# Mutating a minibinder against indole-3-glycerol phosphate synthase

The target is indole-3-glycerol phosphate synthase from Euryarchaeota, an enzyme of tryptophan biosynthesis. The site spans several loops, the strands beside them and the N-terminal helix.

Target sequence: MILDDIVRSTRERLRDLDQSVVDPDPLPRRSLAAAIRTSSERHAVIAEVKYASPSRGRIHEGCTPEAIAREFVAAGAAGLSVLTEPTYFSGSIENLARVRRAVSVPVLRKDFIVDERQLGETRALGADAVLLIARVLGNRLPAFVDSALALGLEPLVEVHDRDEMERALATNATLIGINNRNLATMTIDLSTTVRLAGAARDAGRVVVSESGIMWPYDVRSLSRHCDAFLIGSALMSARDRRKRLEGFVFA

Starting minibinder, 65 residues: MTEKEEREAIEELVKGIANQAEKGGMTEEEAIELAKLLLSTFSDGGDFDRAKARLKEALRERAAR

Here is the predicted structure of the unmutated complex.
């Protein structure tokens, strides 16, 4: 019920997609997991290009998504995240394609993936990784993980609690994102990463801490518990995005 | 984002959810849960209490039409 409208809207958009060809991006696929594991930076940061907000306007008029992406890579980002959700957050699959062509680091698609055809679309746009939300997919999560892997994409499985972590660990996904926002209270609790990360790391998975990472201190306090940090708002609100990101990377 | 931009973002989100609730027959409880998921996934925290209050108001308004 809650997702029926998202599913319907997604399927309507996919009907308009040219289904005659799903051409692979000619650029080599990049591994986000490997980029995190082999990063020469003190801290591996996935920097989120959050080009537009839910409002009608762009947050940063006059800046292209690829210009922001290049700035983040120059500052030491290990990977990028690009919002493509069009209905509520004014994201665009065109922005994803533009960012992917402009940078050499792995690129994650951040959207509601609810239909397997979106995985083929993600591959065709050149993304290297794709967000899969355990709460959204429920018992379909393992099939979506396997489908993403079969297409050469790395699924990043997002979890909020212990039950979702157990489901994620039952899949073949290497990347697990721990969202620090408590869905019951809607408050940020960075201890969520501390509580959930151990099981994933003991299972050999790469752990990304998500949401609420605002200060270099947050990175320092969490770094022994996770492998990478997904950071968006702290970067996009900064007067000097490059210096802000360097603060997290060298924290 | 400024406080004004955040408030405008909440209003656009509420409008979008209320429109979809009308189309799909979504209950108020389902609309609130959708708002939680959207804010958790794509926002750094927008004011959920404000979004919830505004959403309830928007849904009651549409039901009265």

The target offers nonpolar surface at Tyr88, Phe89, Phe112, Ile133 and Met186, alongside charged residues such as Asp5, Arg8, Glu12, Lys110 and Glu158. All structures and binding effects described here come from computational prediction, not from laboratory measurement. Each variant is built on the baseline, meaning the best design so far, and is compared with it.

## Glu12 to Phe and Gly24 to Tyr

With Glu12 to Phe and Gly24 to Tyr, both in binder helix 1, predicted affinity increases greatly. Glu12 rests against target Ser55, whereas Phe12 lies along the target loop from Thr87 to Ser90. Gly24 only grazes target Arg8, but Tyr24 meets target Asp5 and Arg8 and hydrogen bonds to target Glu12. Binder Lys23 also gains a salt bridge to that glutamate. Both rings plausibly help by burying more surface, though their contributions cannot be separated. This variant becomes the baseline.

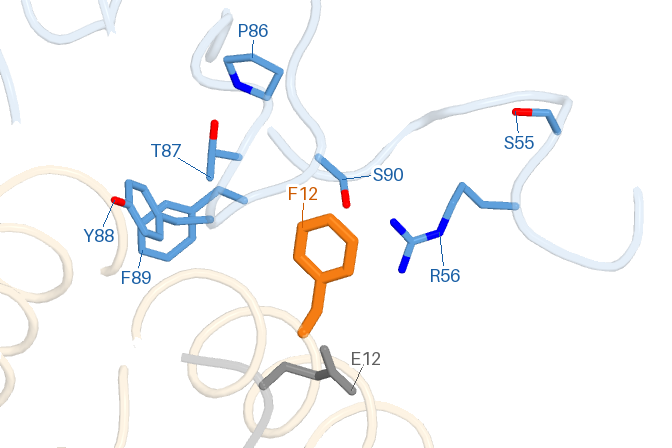
Glu12 to Phe beside target Ser55 and Thr87 to Ser90, with the old side chain gray, the new one orange and target residues blue. The close-ups each come from a single predicted structure, whose polar contacts are dashed; the description keeps to bonds found in a majority of the models.

## Phe12 to Leu and Phe48 to Leu

Changing Phe12 to Leu and Phe48 to Leu gives a variant that underperforms badly in silico. In the baseline, Phe12 covers the target's Tyr88 loop and Phe48, in helix 3, leans on target Met186. The variant cannot be placed reliably on the target. Leucine is also nonpolar, so ring size or shape may matter at one or both positions.

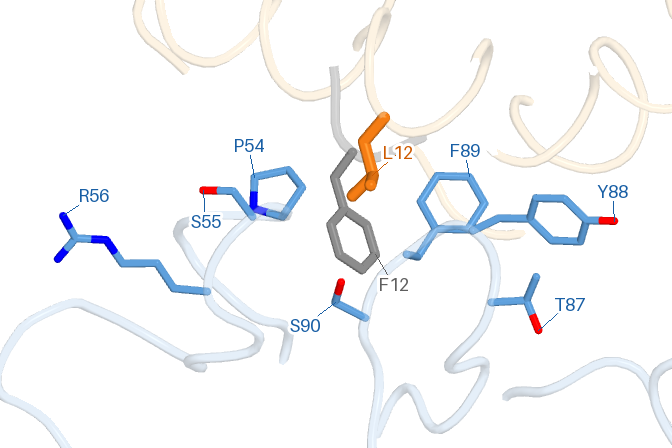
Phe12 to Leu near target Thr87, Tyr88, Phe89 and Ser90.

## Lys23 to Gln and Phe48 to Tyr

Lys23 to Gln with Phe48 to Tyr comes out behind in the prediction. Tyr48 still touches target Met186, but neutral Gln23 gives up the salt bridge to target Glu12. That is a plausible cost, although hydrogen bonds elsewhere also disappear.

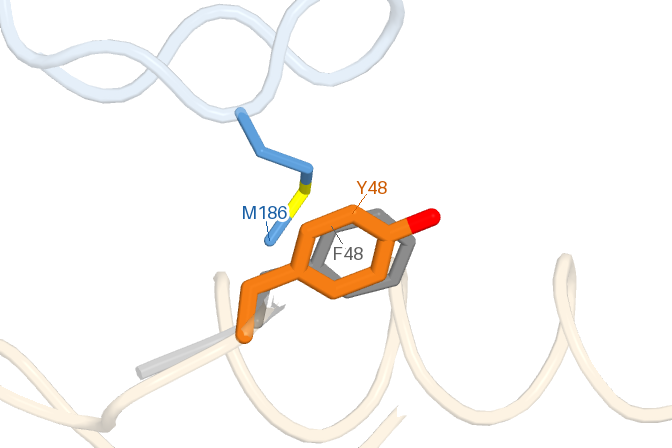
Phe48 to Tyr beside target Met186.

## Leu37 to Ile and Thr41 to Gln

Predicted affinity decreases with Leu37 to Ile and Thr41 to Gln, both in helix 2. Leu37 sits against target Phe112 and Val136, which Ile37 only brushes. Gln41 reaches further than threonine and hydrogen bonds to target Glu158, while binder Ser40 loses its bond to target His160. New contacts at one position may come at the expense of its neighbors.

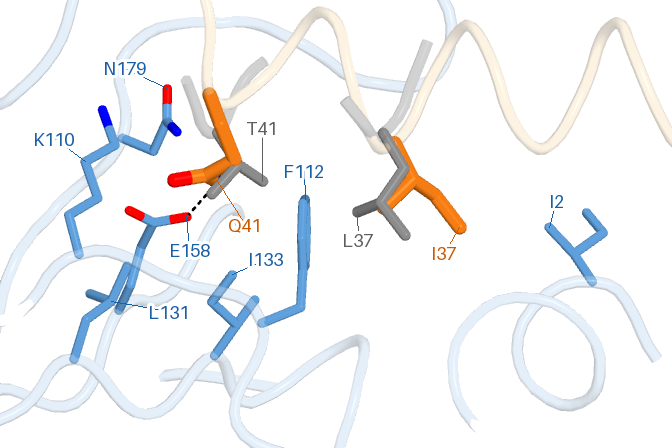
Thr41 to Gln and Leu37 to Ile among target Lys110, Phe112, Ile133 and Glu158.

## Gly16 to Tyr and Lys36 to Arg

Gly16 to Tyr plus Lys36 to Arg falls far behind in the prediction. Baseline Gly16 lightly touches target Thr87 and Tyr88, and Lys36 lies against target Met186. No dependable complex emerges for the variant. A ring at position 16 might crowd the target loop, but the arginine could also be responsible.

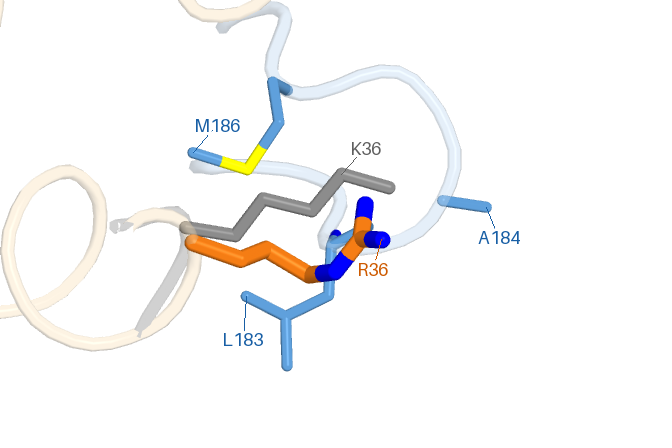
Lys36 to Arg near target Leu183, Ala184 and Met186.

## Glu30 to Arg and Lys36 to Ala

The helix 2 pair Glu30 to Arg and Lys36 to Ala sharply decreases predicted affinity. The original residues contact target Met1 and Met186, respectively, and the variant's binding position is uncertain. Charge reversal could be the cause, as could removing lysine's long aliphatic stem.

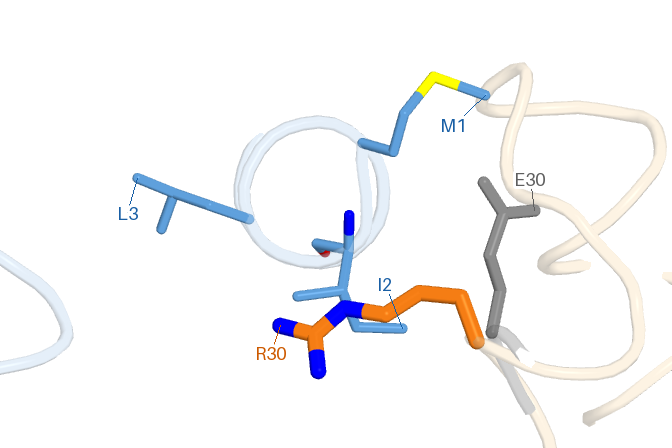
Glu30 to Arg, overlaid on the baseline pose, near target Met1, Ile2 and Leu3.

## Ile17 to Val and Lys23 to Met

Combining Ile17 to Val with Lys23 to Met in helix 1 underperforms by a wide margin in silico. Val17 keeps the contact with target Tyr88, using a smaller side chain. Met23 loses the salt bridge to target Glu12 and finds no lasting partner. As with Gln23, this suggests that the charge is useful, without isolating it.

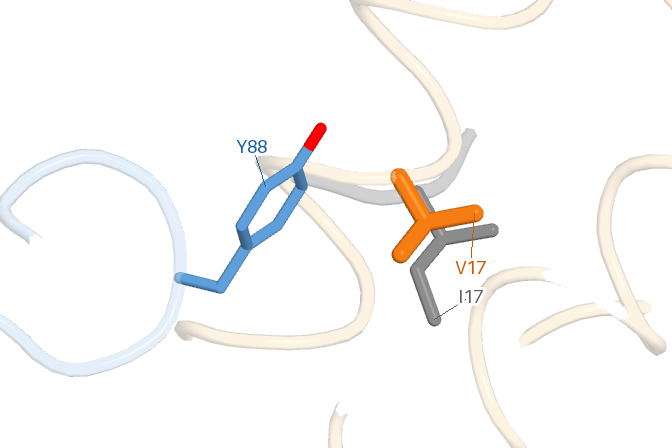
Ile17 to Val beside target Tyr88.

## Thr41 to Glu and Gly45 to Trp

Predicted affinity drops steeply with Thr41 to Glu and Gly45 to Trp. Glu41 retains threonine's contacts with target Lys110 and Ile133 and adds a hydrogen bond to target His160, but it sits near target Glu158, where like charges probably repel. Trp45, in the loop after helix 2, hardly engages the target despite its bulk. Binder Phe12 also loses its packing on target Tyr88, Phe89 and Ser90.

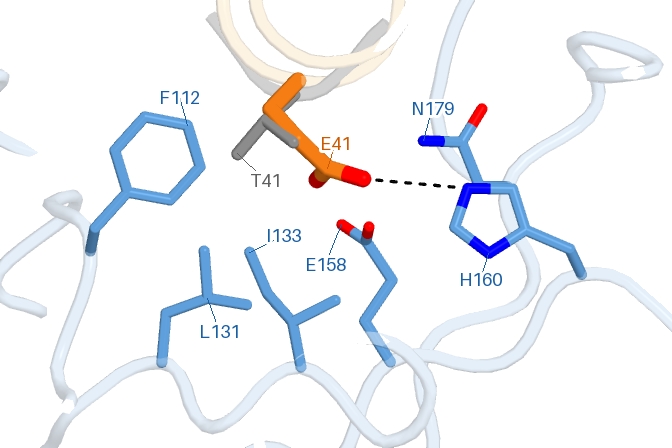
Thr41 to Glu among target Ile133, Glu158 and His160.

## Lys23 to Tyr and Phe48 to Ile

The variant with Lys23 to Tyr and Phe48 to Ile comes out far behind in the prediction. It removes both the charge that pairs with target Glu12 and the ring beside target Met186. Either loss could matter, and the modelled complex is too uncertain to show new contacts.

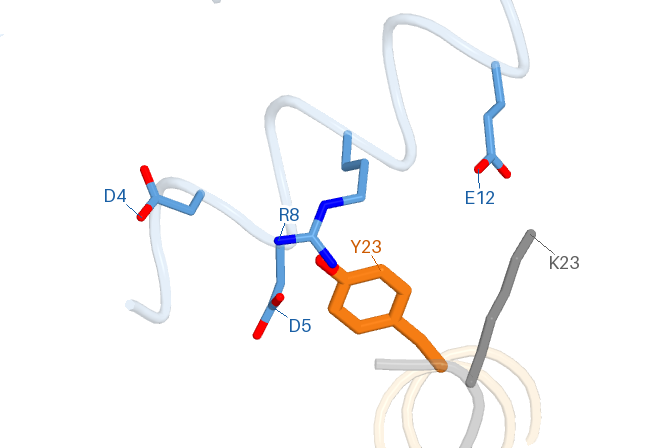
Lys23 to Tyr, overlaid on the baseline pose, near target Asp5, Arg8 and Glu12.

## Lys36 to Tyr and Phe42 to Tyr

Lys36 to Tyr with Phe42 to Tyr strongly underperforms in silico. Baseline Lys36 touches target Met186, while Phe42 occupies a pocket that includes target Leu83, Phe89 and Phe112. An added hydroxyl may be hard to accommodate there, but without a trustworthy pose this remains a guess.

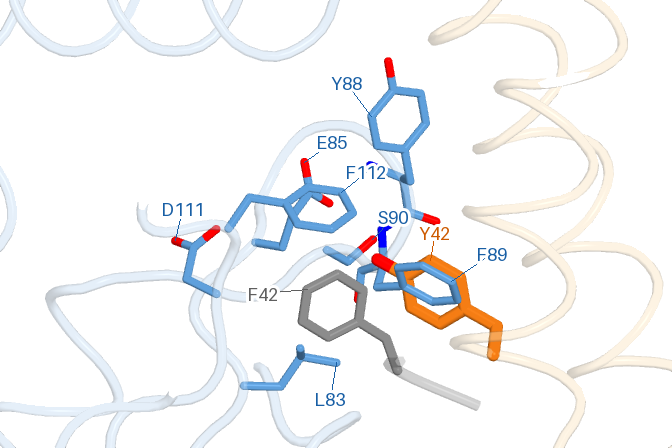
Phe42 to Tyr, overlaid on the baseline pose, among target Leu83, Glu85, Phe89 and Phe112.

## Ile17 to Asp and Gly45 to Asn

A large decrease in predicted affinity follows Ile17 to Asp and Gly45 to Asn. Beforehand, Ile17 packs against target Tyr88 and Gly45 skims target Arg181 and Ser233. Afterward, no clear binding mode is found. Aspartate is probably a poor partner for an aromatic face, and the binder loop may also need glycine's flexibility.

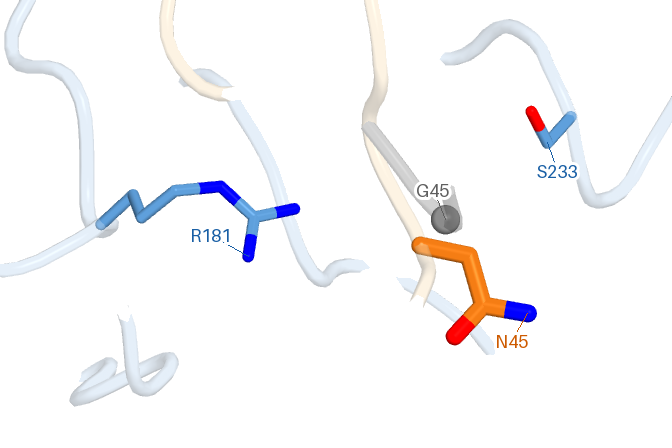
Gly45 to Asn near target Arg181 and Ser233.

## Phe12 to Thr and Thr41 to Glu

Phe12 to Thr together with Thr41 to Glu lands far behind in the prediction. The variant has no convincing placement, so any explanation rests on earlier structures: it removes the ring from the target's Tyr88 loop and again risks repulsion from target Glu158.

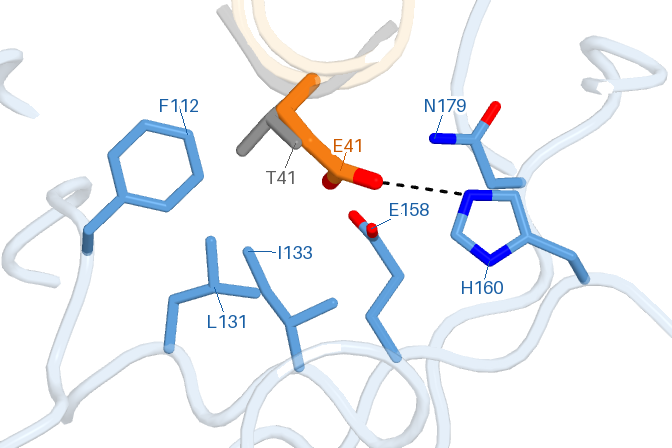
Thr41 to Glu near target Phe112, Ile133, Glu158 and Asn179.

## Leu13 to Met and Tyr24 to Asn

With Leu13 to Met and Tyr24 to Asn in helix 1, the variant outperforms the baseline in silico. Leu13 contacts target Tyr88 and Phe89, while Met13 keeps only Phe89. Asn24 stays against target Arg8 and hydrogen bonds to target Asp5 instead of Glu12, so a ring appears unnecessary here. Binder Met1 also gains contacts with target Lys50 and Ser233, leaving the source of the gain open. Both mutations enter the baseline.

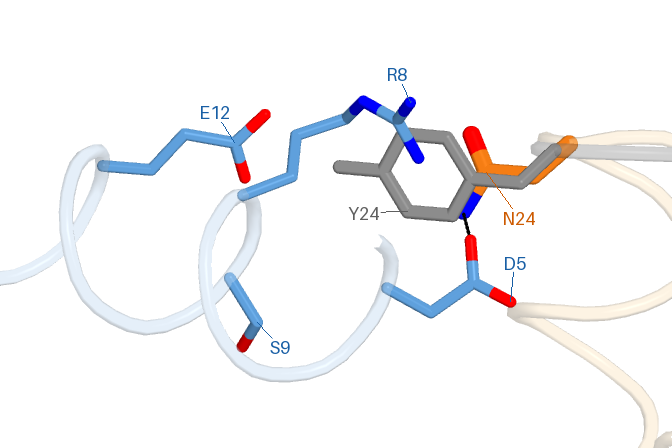
Tyr24 to Asn beside target Asp5, Arg8, Ser9 and Glu12.

## Phe12 to Val and Leu39 to Asp

Predicted affinity decreases greatly with Phe12 to Val and Leu39 to Asp. Val12 scarcely reaches the target loop that phenylalanine covers. Asp39, in helix 2, keeps leucine's contact with target Met186 and adds a salt bridge to target Arg181. The lost ring seems the likelier cause, in keeping with the Leu12 and Thr12 variants.

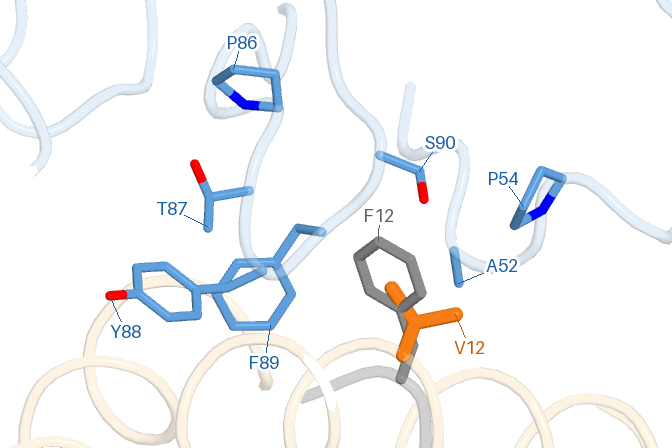
Phe12 to Val near target Pro54 and Thr87 to Ser90.

## Ser43 to Gly and Gly46 to Ile

The loop mutations Ser43 to Gly and Gly46 to Ile come out ahead in the prediction. Gly43 largely gives up serine's contact with target Phe89, and Ile46 loses a backbone hydrogen bond to target Arg181 with no stable replacement. These local changes do not explain the gain. The binder may settle differently, since its Met13, Leu37 and Ser40 now pack against target Tyr88, Ile6 and Arg181, respectively. Both mutations are carried forward.

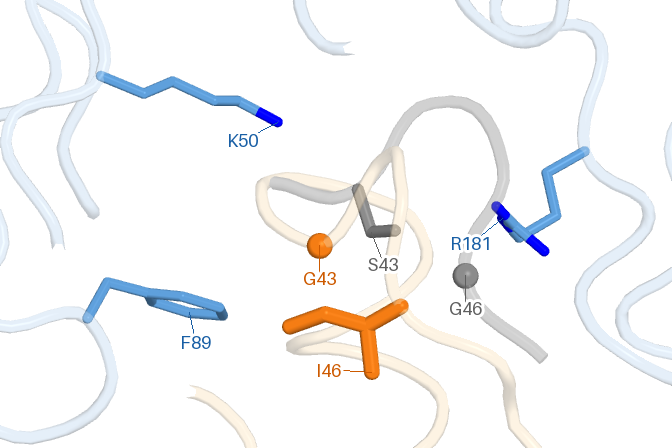
Ser43 to Gly and Gly46 to Ile near target Lys50, Phe89 and Arg181.

## Met13 to Val and Phe48 to Arg

Met13 to Val with Phe48 to Arg underperforms in silico. Val13 still meets target Tyr88 and Phe89, and Arg48 keeps target Met186 while hydrogen bonding to the backbone of target Thr185. Binder Leu34 loses target Tyr88, but otherwise the contacts offer little explanation.

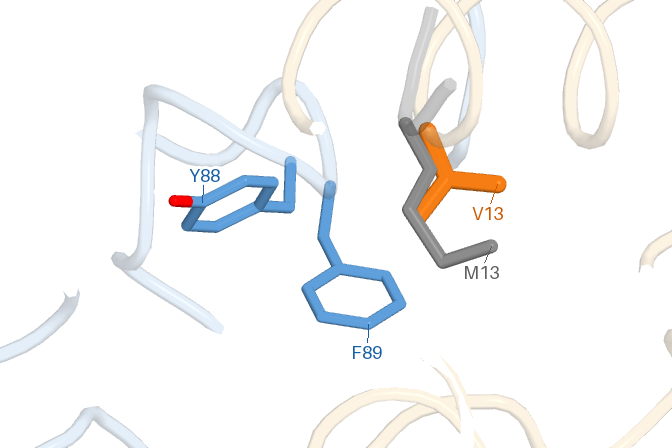
Met13 to Val beside target Tyr88 and Phe89.

## Leu38 to Tyr and Phe42 to Met

Mutating Leu38 to Tyr and Phe42 to Met in helix 2 decreases predicted affinity. Tyr38 keeps leucine's aromatic partners and adds target Ile6. Met42 stays in the pocket but no longer reaches target Glu85 or Leu131, suggesting that a flexible chain fills it less well than a ring.

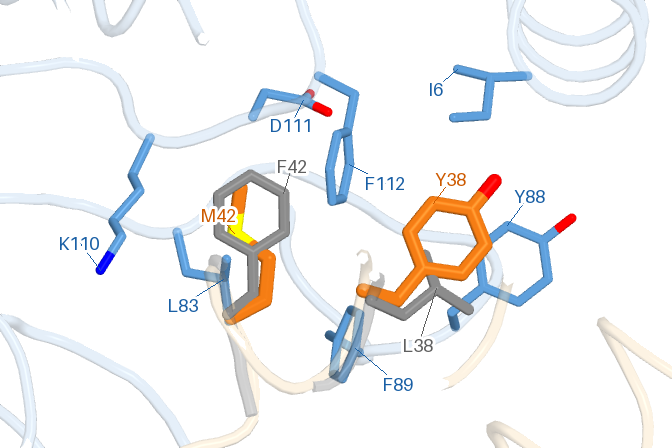
Phe42 to Met and Leu38 to Tyr among target Ile6, Leu83, Tyr88, Phe89 and Phe112.

## Gln20 to Glu and Asp49 to Glu

Predicted affinity is essentially unchanged by Gln20 to Glu and Asp49 to Glu. Gln20, in helix 1, makes only glancing contacts. Glu20 forms a salt bridge with target Arg8 but also approaches target Asp5, so attraction and repulsion may cancel. Position 49, in helix 3, has no persistent target contact with either residue. The baseline is retained.

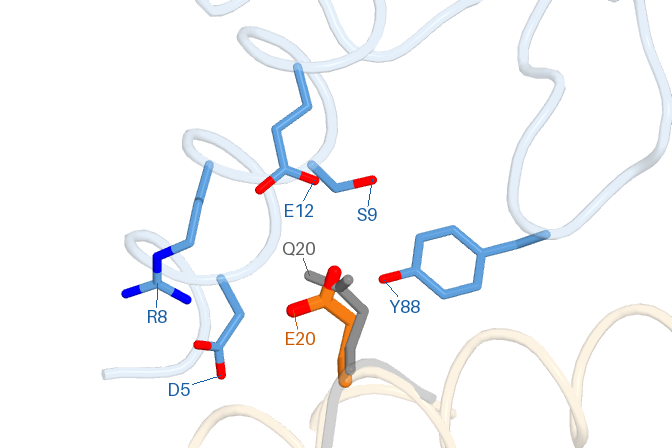
Gln20 to Glu near target Asp5, Arg8, Ser9 and Glu12.

## The final design and what the target wants

The best design carries Glu12 to Phe, Leu13 to Met, Gly24 to Asn, Ser43 to Gly and Gly46 to Ile. It far outperforms the start in silico, and its interface is predicted with confidence.

Final sequence: MTEKEEREAIEFMVKGIANQAEKNGMTEEEAIELAKLLLSTFGDGIDFDRAKARLKEALRERAAR

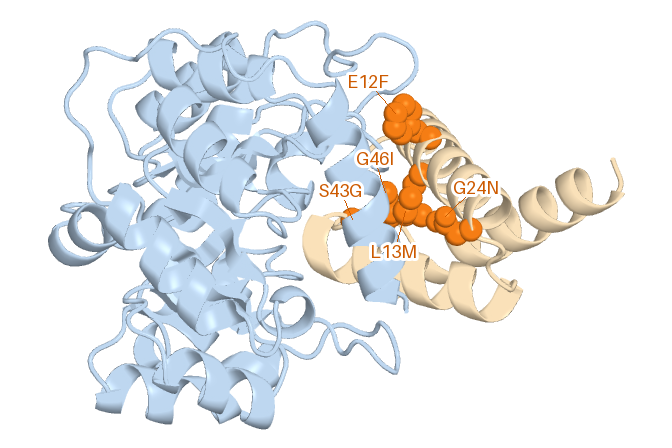
The final complex, with the target pale blue, the binder pale orange and side chains that differ from the start as orange spheres.

Because the mutations come in pairs, preferences at single positions are inferences. The predictions favor a nonpolar center, with binder Phe12 on the target's Thr87 to Ser90 loop and binder Phe42 in the pocket by target Leu83 and Phe112. Binder Met13, Ile17, Leu34 and Leu38 surround target Tyr88, while binder Lys36 and Phe48 flank target Met186.

At the polar edge, the predictions favor a positive Lys23 opposite target Glu12 and a hydrogen bonding Asn24 beside target Asp5 and Arg8. They also favor a small, neutral Thr41 and the Gly43 and Ile46 pair in the loop where binder Asp44 bonds to target Lys50 and Ser233. They disfavor shrinking or altering the binder's interface phenylalanines, neutralizing position 23, and placing an acid at position 17 or 41.